Target: DUF559 domain-containing protein from Alphaproteobacteria.

Target sequence: MVEKRLTGTARKLRGDPTEAEKMLWTRLRAGQIDGFKFVRQFPIGAHVADFACRGARLVIELDGGQHASSDSDAPRTALIEAHGYRVIRFWNHDVLANMDGVLESIRAELMLARNRGPLLP

Starting nanobody, numbered sequentially along the chain: EVQLVESGGRLVRTGGSLRLSCAASGSTSTIRAVGWFRQAPGKEREVVALIGWNSGLTWHADFVKGRFTISRDNAKNTVYLQMNSLKPEDTAVYYCAAFVVRKPYPYWGQGTQVTVSS

All structures and binding outcomes here were predicted by a computational model, and none was measured in an experiment.

## Variant 1: Leu57Trp + Pro104Arg

In the binder, Leu57 of CDR2 rested against target Arg116. Pro104 of CDR3 sat among target Asp94, Asn98, Gly101 and Val102, with a backbone hydrogen bond to target Ser105. Our model suggested that Leu57Trp + Pro104Arg severely hindered recognition of the target. No reliable complex emerged, so the loss could not be traced to either mutation.

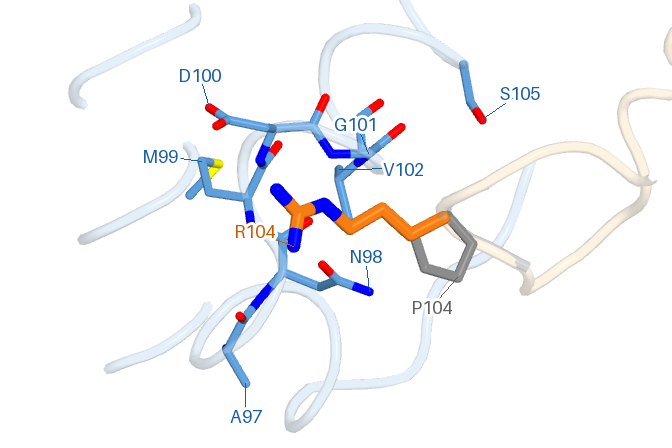
Pro104Arg is overlaid on the parent's pose near target Asn98, Gly101 and Val102, with the old side chain gray, the new one orange and target residues blue. These views use one predicted model apiece and draw its polar contacts as dashes; the description keeps to bonds found in a majority of the models.

## Variant 2: Gly52Asn + Tyr105Phe

Gly52 in CDR2 only grazed target Leu112, while Tyr105 in CDR3 lay against target Asn98 and Gly101, hydrogen bonding to the former. Here Gly52Asn + Tyr105Phe lowered predicted binding. The binder could not be placed with confidence. Losing the tyrosine hydroxyl and crowding position 52 were both possible causes.

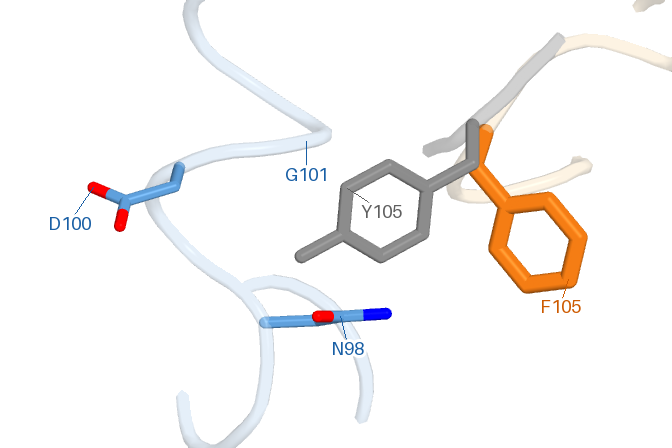
Tyr105Phe is overlaid on the parent's pose beside target Asn98, Asp100 and Gly101.

## Variant 3: Val101Glu + Pro104Leu

Both mutations fell in CDR3, where Val101 brushed target Arg89 and Pro104 occupied the patch around target Asp94 and Val102. Val101Glu + Pro104Leu was likely a setback. The modelled pose was too uncertain to show why.

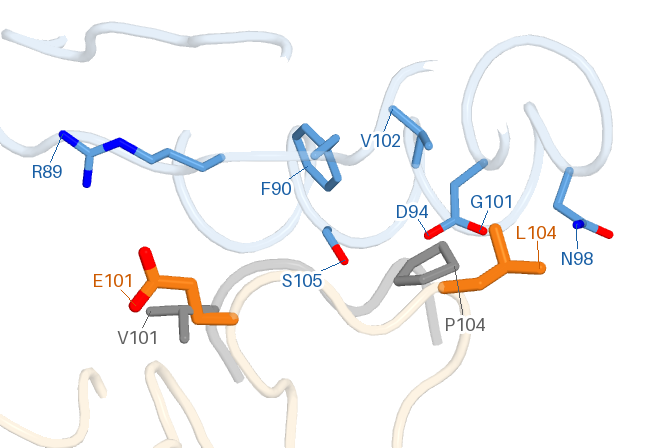
Val101Glu + Pro104Leu is shown with target Arg89, Asp94, Asn98 and Val102.

## Variant 4: Thr58His + Pro104Ile

Thr58 in CDR2 made marginal contact with target Leu112 and Asn115, and Pro104 nestled against target Gly101 and its neighbors. With Thr58His + Pro104Ile, predicted binding got worse. There was no dependable structure from which to read a cause.

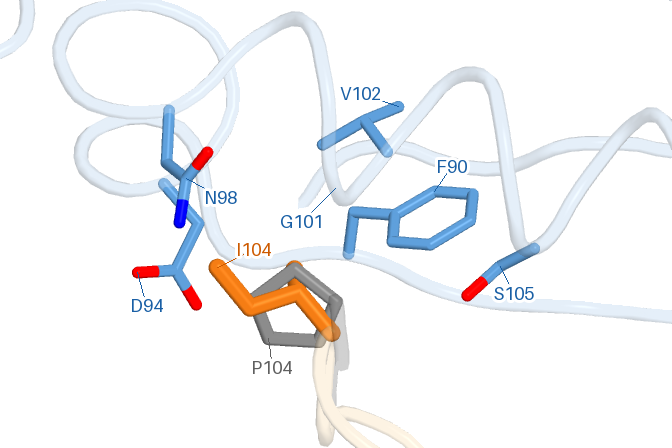
Pro104Ile is shown among target Asp94, Asn98, Gly101 and Val102.

## Variant 5: Gly52Trp

This single mutation replaced the CDR2 glycine that skimmed target Leu112. Relative to the parent sequence, Gly52Trp made the modelled interaction weaker. The pose was unresolved, but a large indole may not have fitted there, or the loop may have needed glycine's backbone freedom.

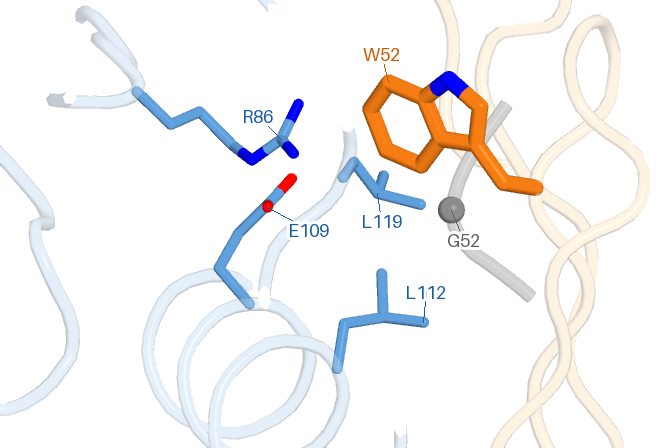
Gly52Trp is shown near target Arg86, Glu109 and Leu112.

## Variant 6: Arg32Tyr + Arg102Asn

Arg32 in CDR1 touched target Ile88 and formed a salt bridge with target Glu109. Arg102 in CDR3 bridged to target Asp63 and Asp73, lay against target Trp91, and shared a backbone hydrogen bond with target Arg89 despite their like charges. Our model suggested that Arg32Tyr + Arg102Asn hindered recognition. No trustworthy pose remained, plausibly because neutral side chains could not replace the salt bridges.

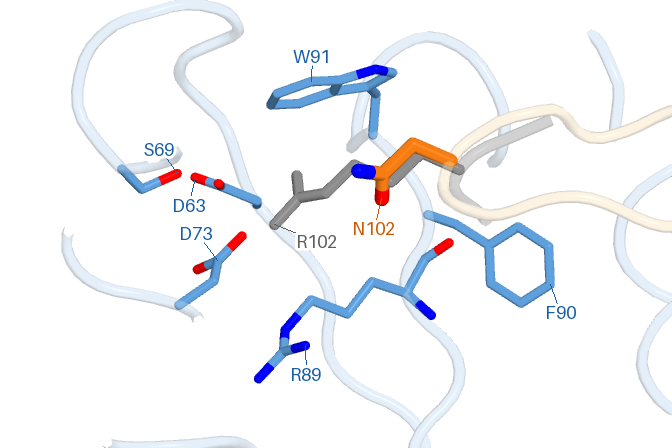
Arg102Asn is overlaid on the parent's pose near target Asp63, Asp73, Arg89 and Trp91.

## Variant 7: Leu50Ile + Phe99Gly

Leu50 in CDR2 covered target Ala108, Met111 and Leu112, and Phe99 in CDR3 met the same target helix at Ser105 and Ala108. Here Leu50Ile + Phe99Gly reduced computed binding. The binder's placement was uncertain, though removing a ring and shifting a side-chain branch could have loosened its fit against the helix.

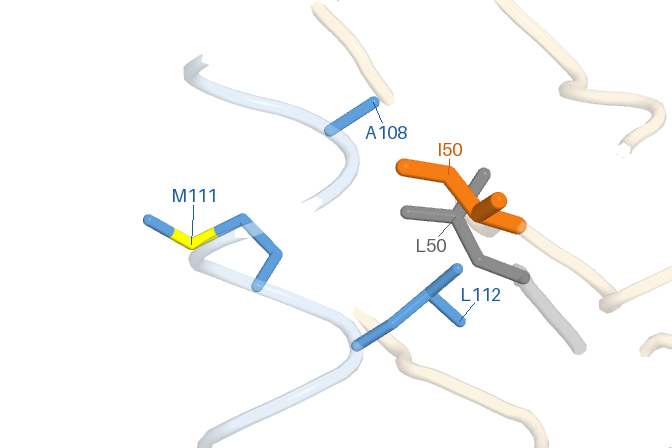
Leu50Ile is shown with target Ala108, Met111 and Leu112.

## Variant 8: Arg102Asp + Tyr105Leu

Binder Arg102 paired with target Asp63 and Asp73, while binder Tyr105 hydrogen bonded to target Asn98. Arg102Asp + Tyr105Leu was predicted to be a setback. No convincing complex formed in the model. Repulsion between the new aspartate and the target's acidic pair was a reasonable suspect, although the leucine may also have contributed.

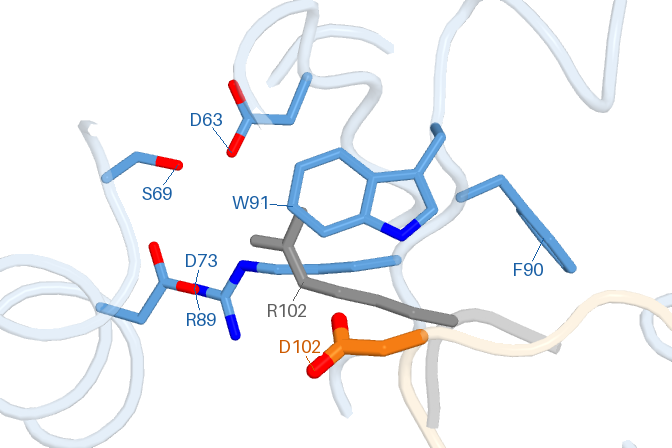
Arg102Asp is overlaid on the parent's pose beside target Asp63, Asp73 and Arg89.

## Variant 9: Leu57Glu + Tyr105Arg

Binder Leu57 leaned on target Arg116, and binder Tyr105 on target Asn98 and Gly101. When it came to Leu57Glu + Tyr105Arg, predicted binding got better, and this variant became the parent sequence.

Glu57 stayed against target Arg116 and formed salt bridges with both it and target Arg86, while Arg105 retained only the contact with target Gly101. Elsewhere, framework Val47 reached target Met111, and binder Arg102 lost its backbone bond to target Arg89. Charge pairing at position 57 was a plausible source of the gain, but neither mutation was tested alone.

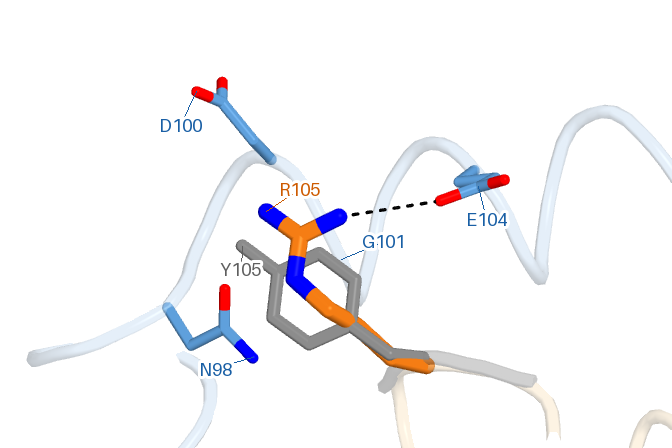
Tyr105Arg is shown near target Asn98, Gly101 and Glu104.

## Variant 10: Thr58Ile + Pro104Trp

Binder Thr58 now had a backbone hydrogen bond to target Asn115. Binder Pro104 had one to target Ser105 and touched target Asp94, Gly101 and Val102. Relative to the parent sequence, Thr58Ile + Pro104Trp made the predicted interaction neither stronger nor weaker, and it was not kept.

Both bonds disappeared, but Trp104 lay against target Asp94, Asn98 and Gly101 and bonded to the backbone of target Val102. The gains and losses may have cancelled.

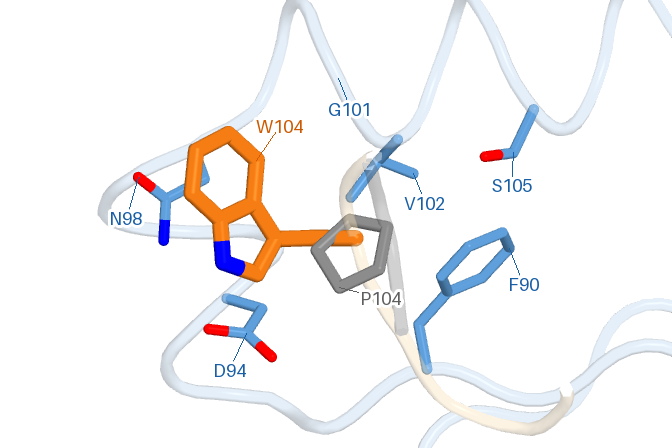
Pro104Trp is shown among target Asp94, Asn98, Gly101 and Val102.

## Variant 11: Arg32Gln + Pro106Ala

Binder Arg32 contacted target Ile88 and paired with target Glu109, whereas Pro106 in CDR3 scarcely reached target Glu104. Our model suggested that Arg32Gln + Pro106Ala impaired recognition.

Gln32 still touched target Ile88 but lost target Glu109, and Ala106 made no consistent contact. Binder Glu57 also lost its bridge to target Arg86. Poorer charge pairing probably contributed, though removing the proline could also have loosened CDR3.

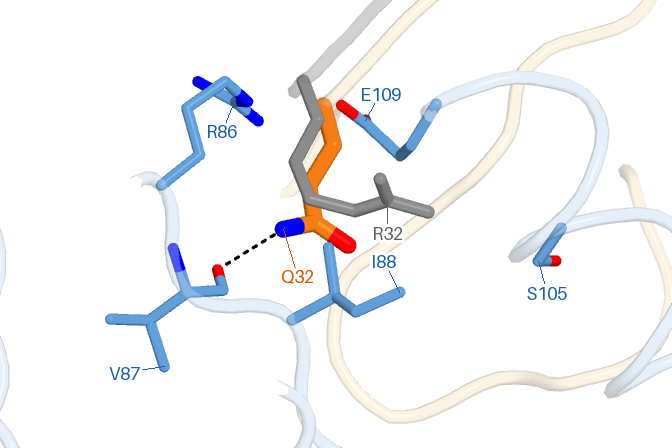
Arg32Gln is shown with target Arg86, Ile88 and Glu109.

## Variant 12: Ala33Ile

Ala33 in CDR1 only just reached target Leu112. Ala33Ile was likely a large improvement, and it was carried into the parent sequence.

Ile33 settled against target Ala108, Glu109 and Leu112. As the sole mutation, it accounted for the gain, probably by filling space against the helix that alanine's methyl group had left open and burying more nonpolar surface.

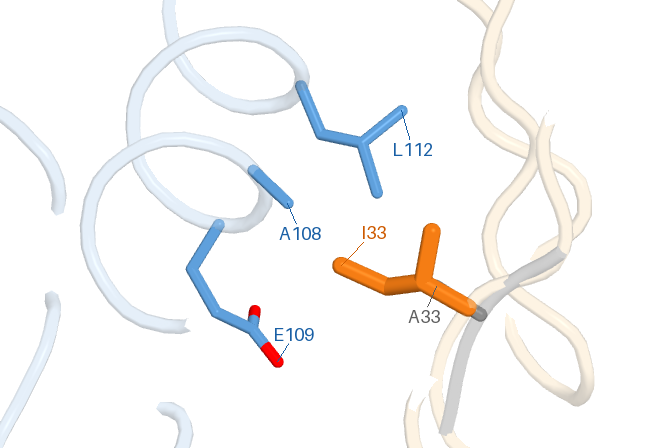
Ala33Ile is shown against target Ala108, Glu109 and Leu112.

## Variant 13: Lys103Arg + Pro104Gly

In CDR3, Lys103 grazed target Ser105, and Pro104 covered target Asp94, Asn98, Gly101 and Val102. Here Lys103Arg + Pro104Gly kept predicted binding steady, leaving the parent sequence unchanged.

Gly104 used its backbone to hydrogen bond with target Asp94, Asn98 and Val102, while binder Trp59 lost contact with target Leu112. The new bonds may have compensated for the missing proline ring.

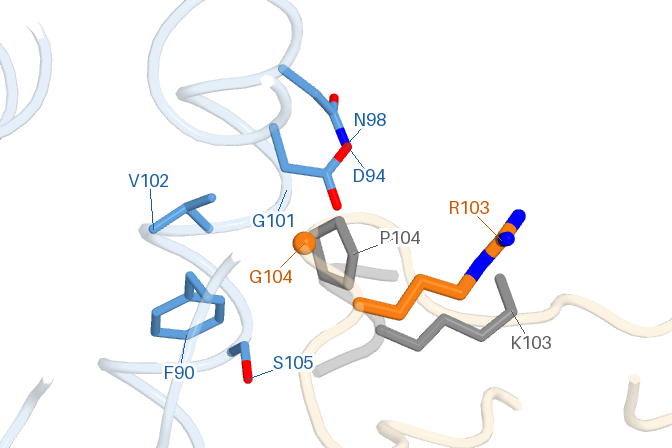
Lys103Arg + Pro104Gly is shown near target Asp94, Asn98, Val102 and Ser105.

## Variant 14: Ile33Tyr + Glu57Gln

Binder Ile33 fitted against target Ala108, Glu109 and Leu112, and binder Glu57 bridged to target Arg86. With Ile33Tyr + Glu57Gln, modelled binding got far worse. No reliable pose was found. Tyrosine may have been too large for the space at position 33, and glutamine could not maintain a salt bridge, but their effects were not separated.

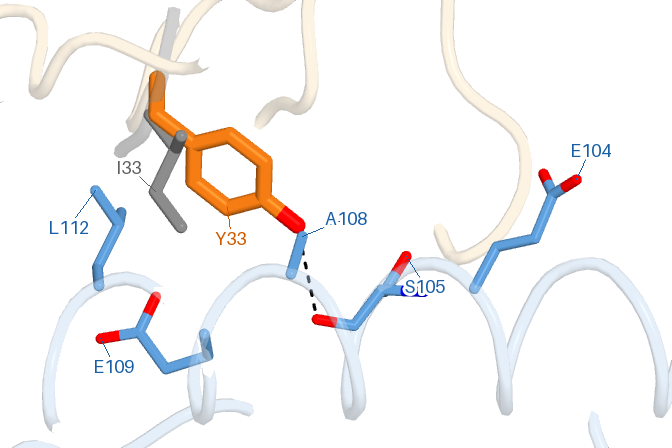
Ile33Tyr is shown with target Ser105, Ala108, Glu109 and Leu112.

## Variant 15: Ile51Val + Pro104Ser

Ile51 in CDR2 lay at the fringe of target Leu112, while binder Pro104 held its usual patch and its backbone bond to target Ser105. Compared with the parent sequence, Ile51Val + Pro104Ser weakened the computed interaction.

Val51 remained peripheral. Ser104 touched target Asp94 and Asn98 and hydrogen bonded to target Asn98 and Val102. These contacts did not explain the decline, since glycine had made a similar exchange in a neutral variant.

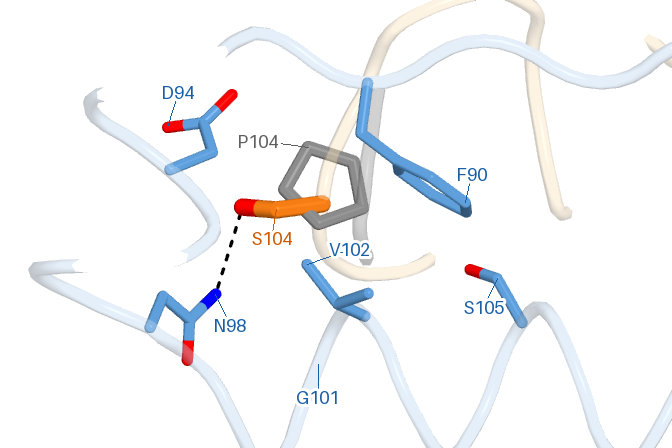
Pro104Ser is shown among target Asp94, Asn98 and Val102.

## Variant 16: Lys103Arg + Arg105Asn

Binder Lys103 brushed target Ser105. In this parent, binder Arg105 touched target Gly101, hydrogen bonded to target Asn98 and formed a salt bridge with target Glu104. Our model suggested that Lys103Arg + Arg105Asn enhanced recognition, and both mutations were carried forward.

Arg103 stayed marginal, and Asn105 kept only the bond to target Asn98. The contacts therefore offered no clear reason for the gain.

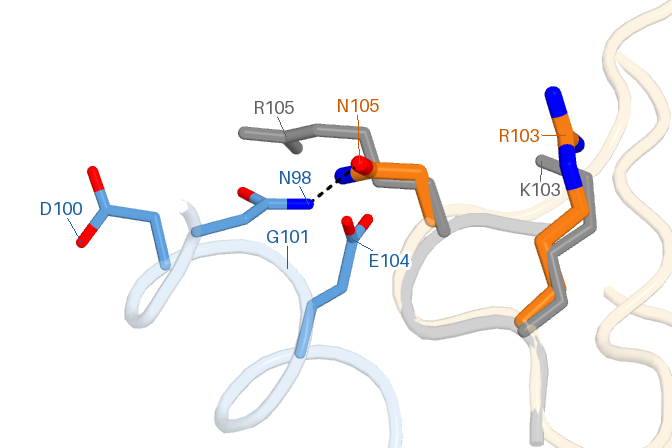
Lys103Arg + Arg105Asn is shown with target Asn98, Gly101 and Glu104.

## Variant 17: Glu57Asp + Asn105Gly

Binder Glu57 bridged to target Arg86 and Arg116, and binder Asn105 hydrogen bonded to target Asn98. Here Glu57Asp + Asn105Gly raised predicted binding, giving a new parent sequence.

Asp57 paired with target Arg116 alone, while Gly105 made backbone hydrogen bonds to target Gly101 and Ser105. Binder Arg103 gained a backbone bond to target Ser105, and binder Pro104 regained contact with target Asn98. Glycine may have let CDR3 settle closer to the helix, though its effect was not isolated. The gain came despite binder Arg32 now lying near the like-charged target Arg86.

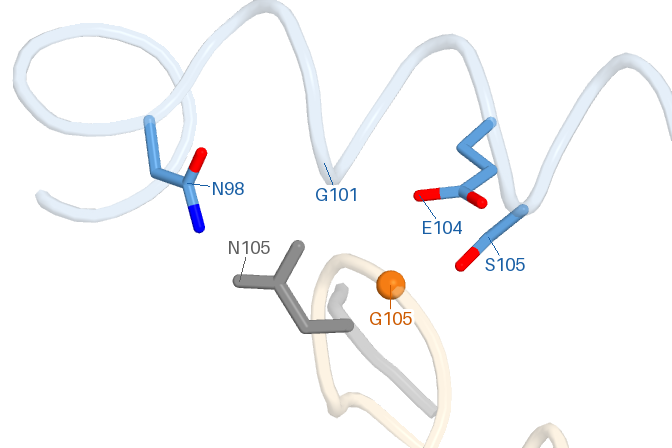
Asn105Gly is shown beside target Asn98, Gly101, Glu104 and Ser105.

## Variant 18: Leu50Met + Trp59Val

In CDR2, Leu50 and Trp59 both rested on target Met111 and Leu112, with Leu50 also reaching target Ala108. Leu50Met + Trp59Val was likely a wash, and it was not adopted.

Met50 kept target Ala108 and Met111, and Val59 still touched target Met111 and Leu112. This patch appeared to accept more than one combination of hydrophobic side chains.

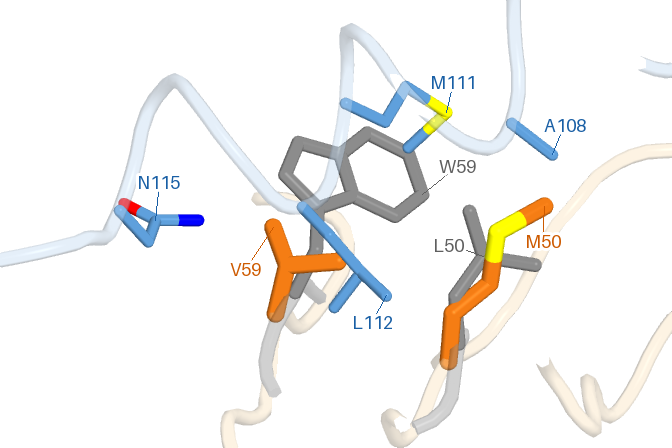
Leu50Met + Trp59Val is shown against target Ala108, Met111 and Leu112.

## Variant 19: Ile33Leu + Asp57Thr

Binder Ile33 contacted target Ala108, Glu109 and Leu112, and binder Asp57 paired with target Arg116. With Ile33Leu + Asp57Thr, predicted binding stayed about where it was, so the parent sequence was retained.

Leu33 preserved the isoleucine's contacts, while Thr57 gave up the salt bridge and merely skimmed target Leu112 and Asn115. Either that bridge mattered little in this setting, or leucine offset its loss.

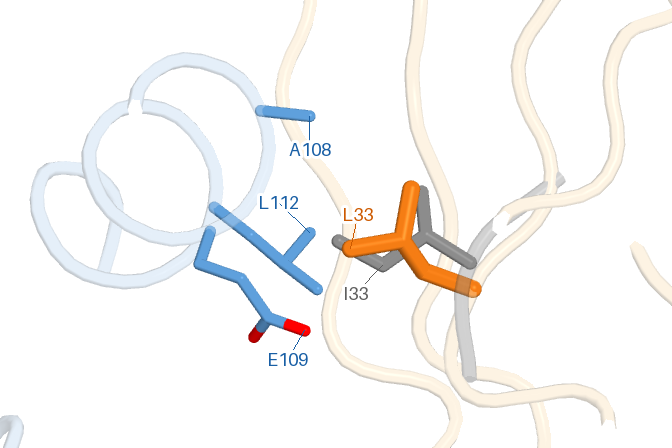
Ile33Leu is shown with target Ala108, Glu109 and Leu112.

## The best design and what the predictions favored

Variant 17 was the best design overall, with far better predicted binding than the start. It carried Ala33Ile + Leu57Asp + Lys103Arg + Tyr105Gly.

Final sequence: EVQLVESGGRLVRTGGSLRLSCAASGSTSTIRIVGWFRQAPGKEREVVALIGWNSGDTWHADFVKGRFTISRDNAKNTVYLQMNSLKPEDTAVYYCAAFVVRRPGPYWGQGTQVTVSS

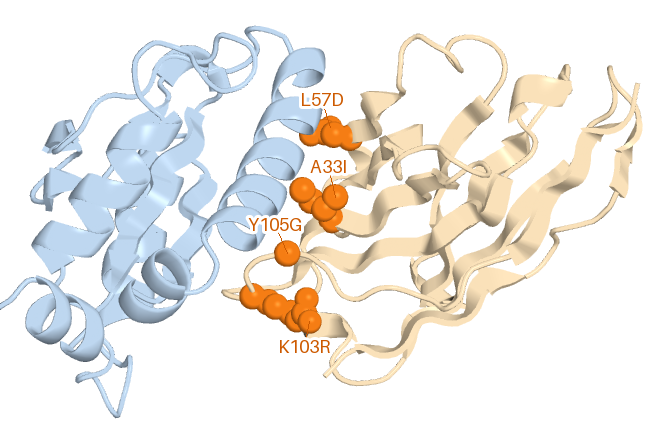
The whole final complex is shown with the target pale blue, the binder pale orange and the side chains that differ from the start as orange spheres.

The predictions favored hydrophobic cover over target Ala108, Met111 and Leu112, supplied by binder positions 33, 47, 50, 59 and 99. The clearest preference was for a medium-sized aliphatic residue at 33, where isoleucine alone gave a large gain and leucine made the same contacts. Methionine at 50 and valine at 59 were tolerated together.

Around that patch, the model favored keeping binder Arg32 opposite target Glu109, and binder Arg102 opposite target Asp63 and Asp73. An acidic residue at binder position 57, facing target Arg116, featured in improved variants but did not appear essential.

In CDR3, the preferred arrangement was Pro104 followed by Gly105, with backbone hydrogen bonds to target Gly101 and Ser105. Binder position 104 followed no simple size rule: variants with glycine or tryptophan held level, while those with serine, leucine, isoleucine or arginine fell behind, each alongside another mutation.

The predictions argued directly against tryptophan in place of binder Gly52. On the less certain evidence of paired mutations, they also disfavored asparagine at 52, tyrosine at 33, stripping the ring from Phe99, and removing the positive charge at binder position 32 or 102.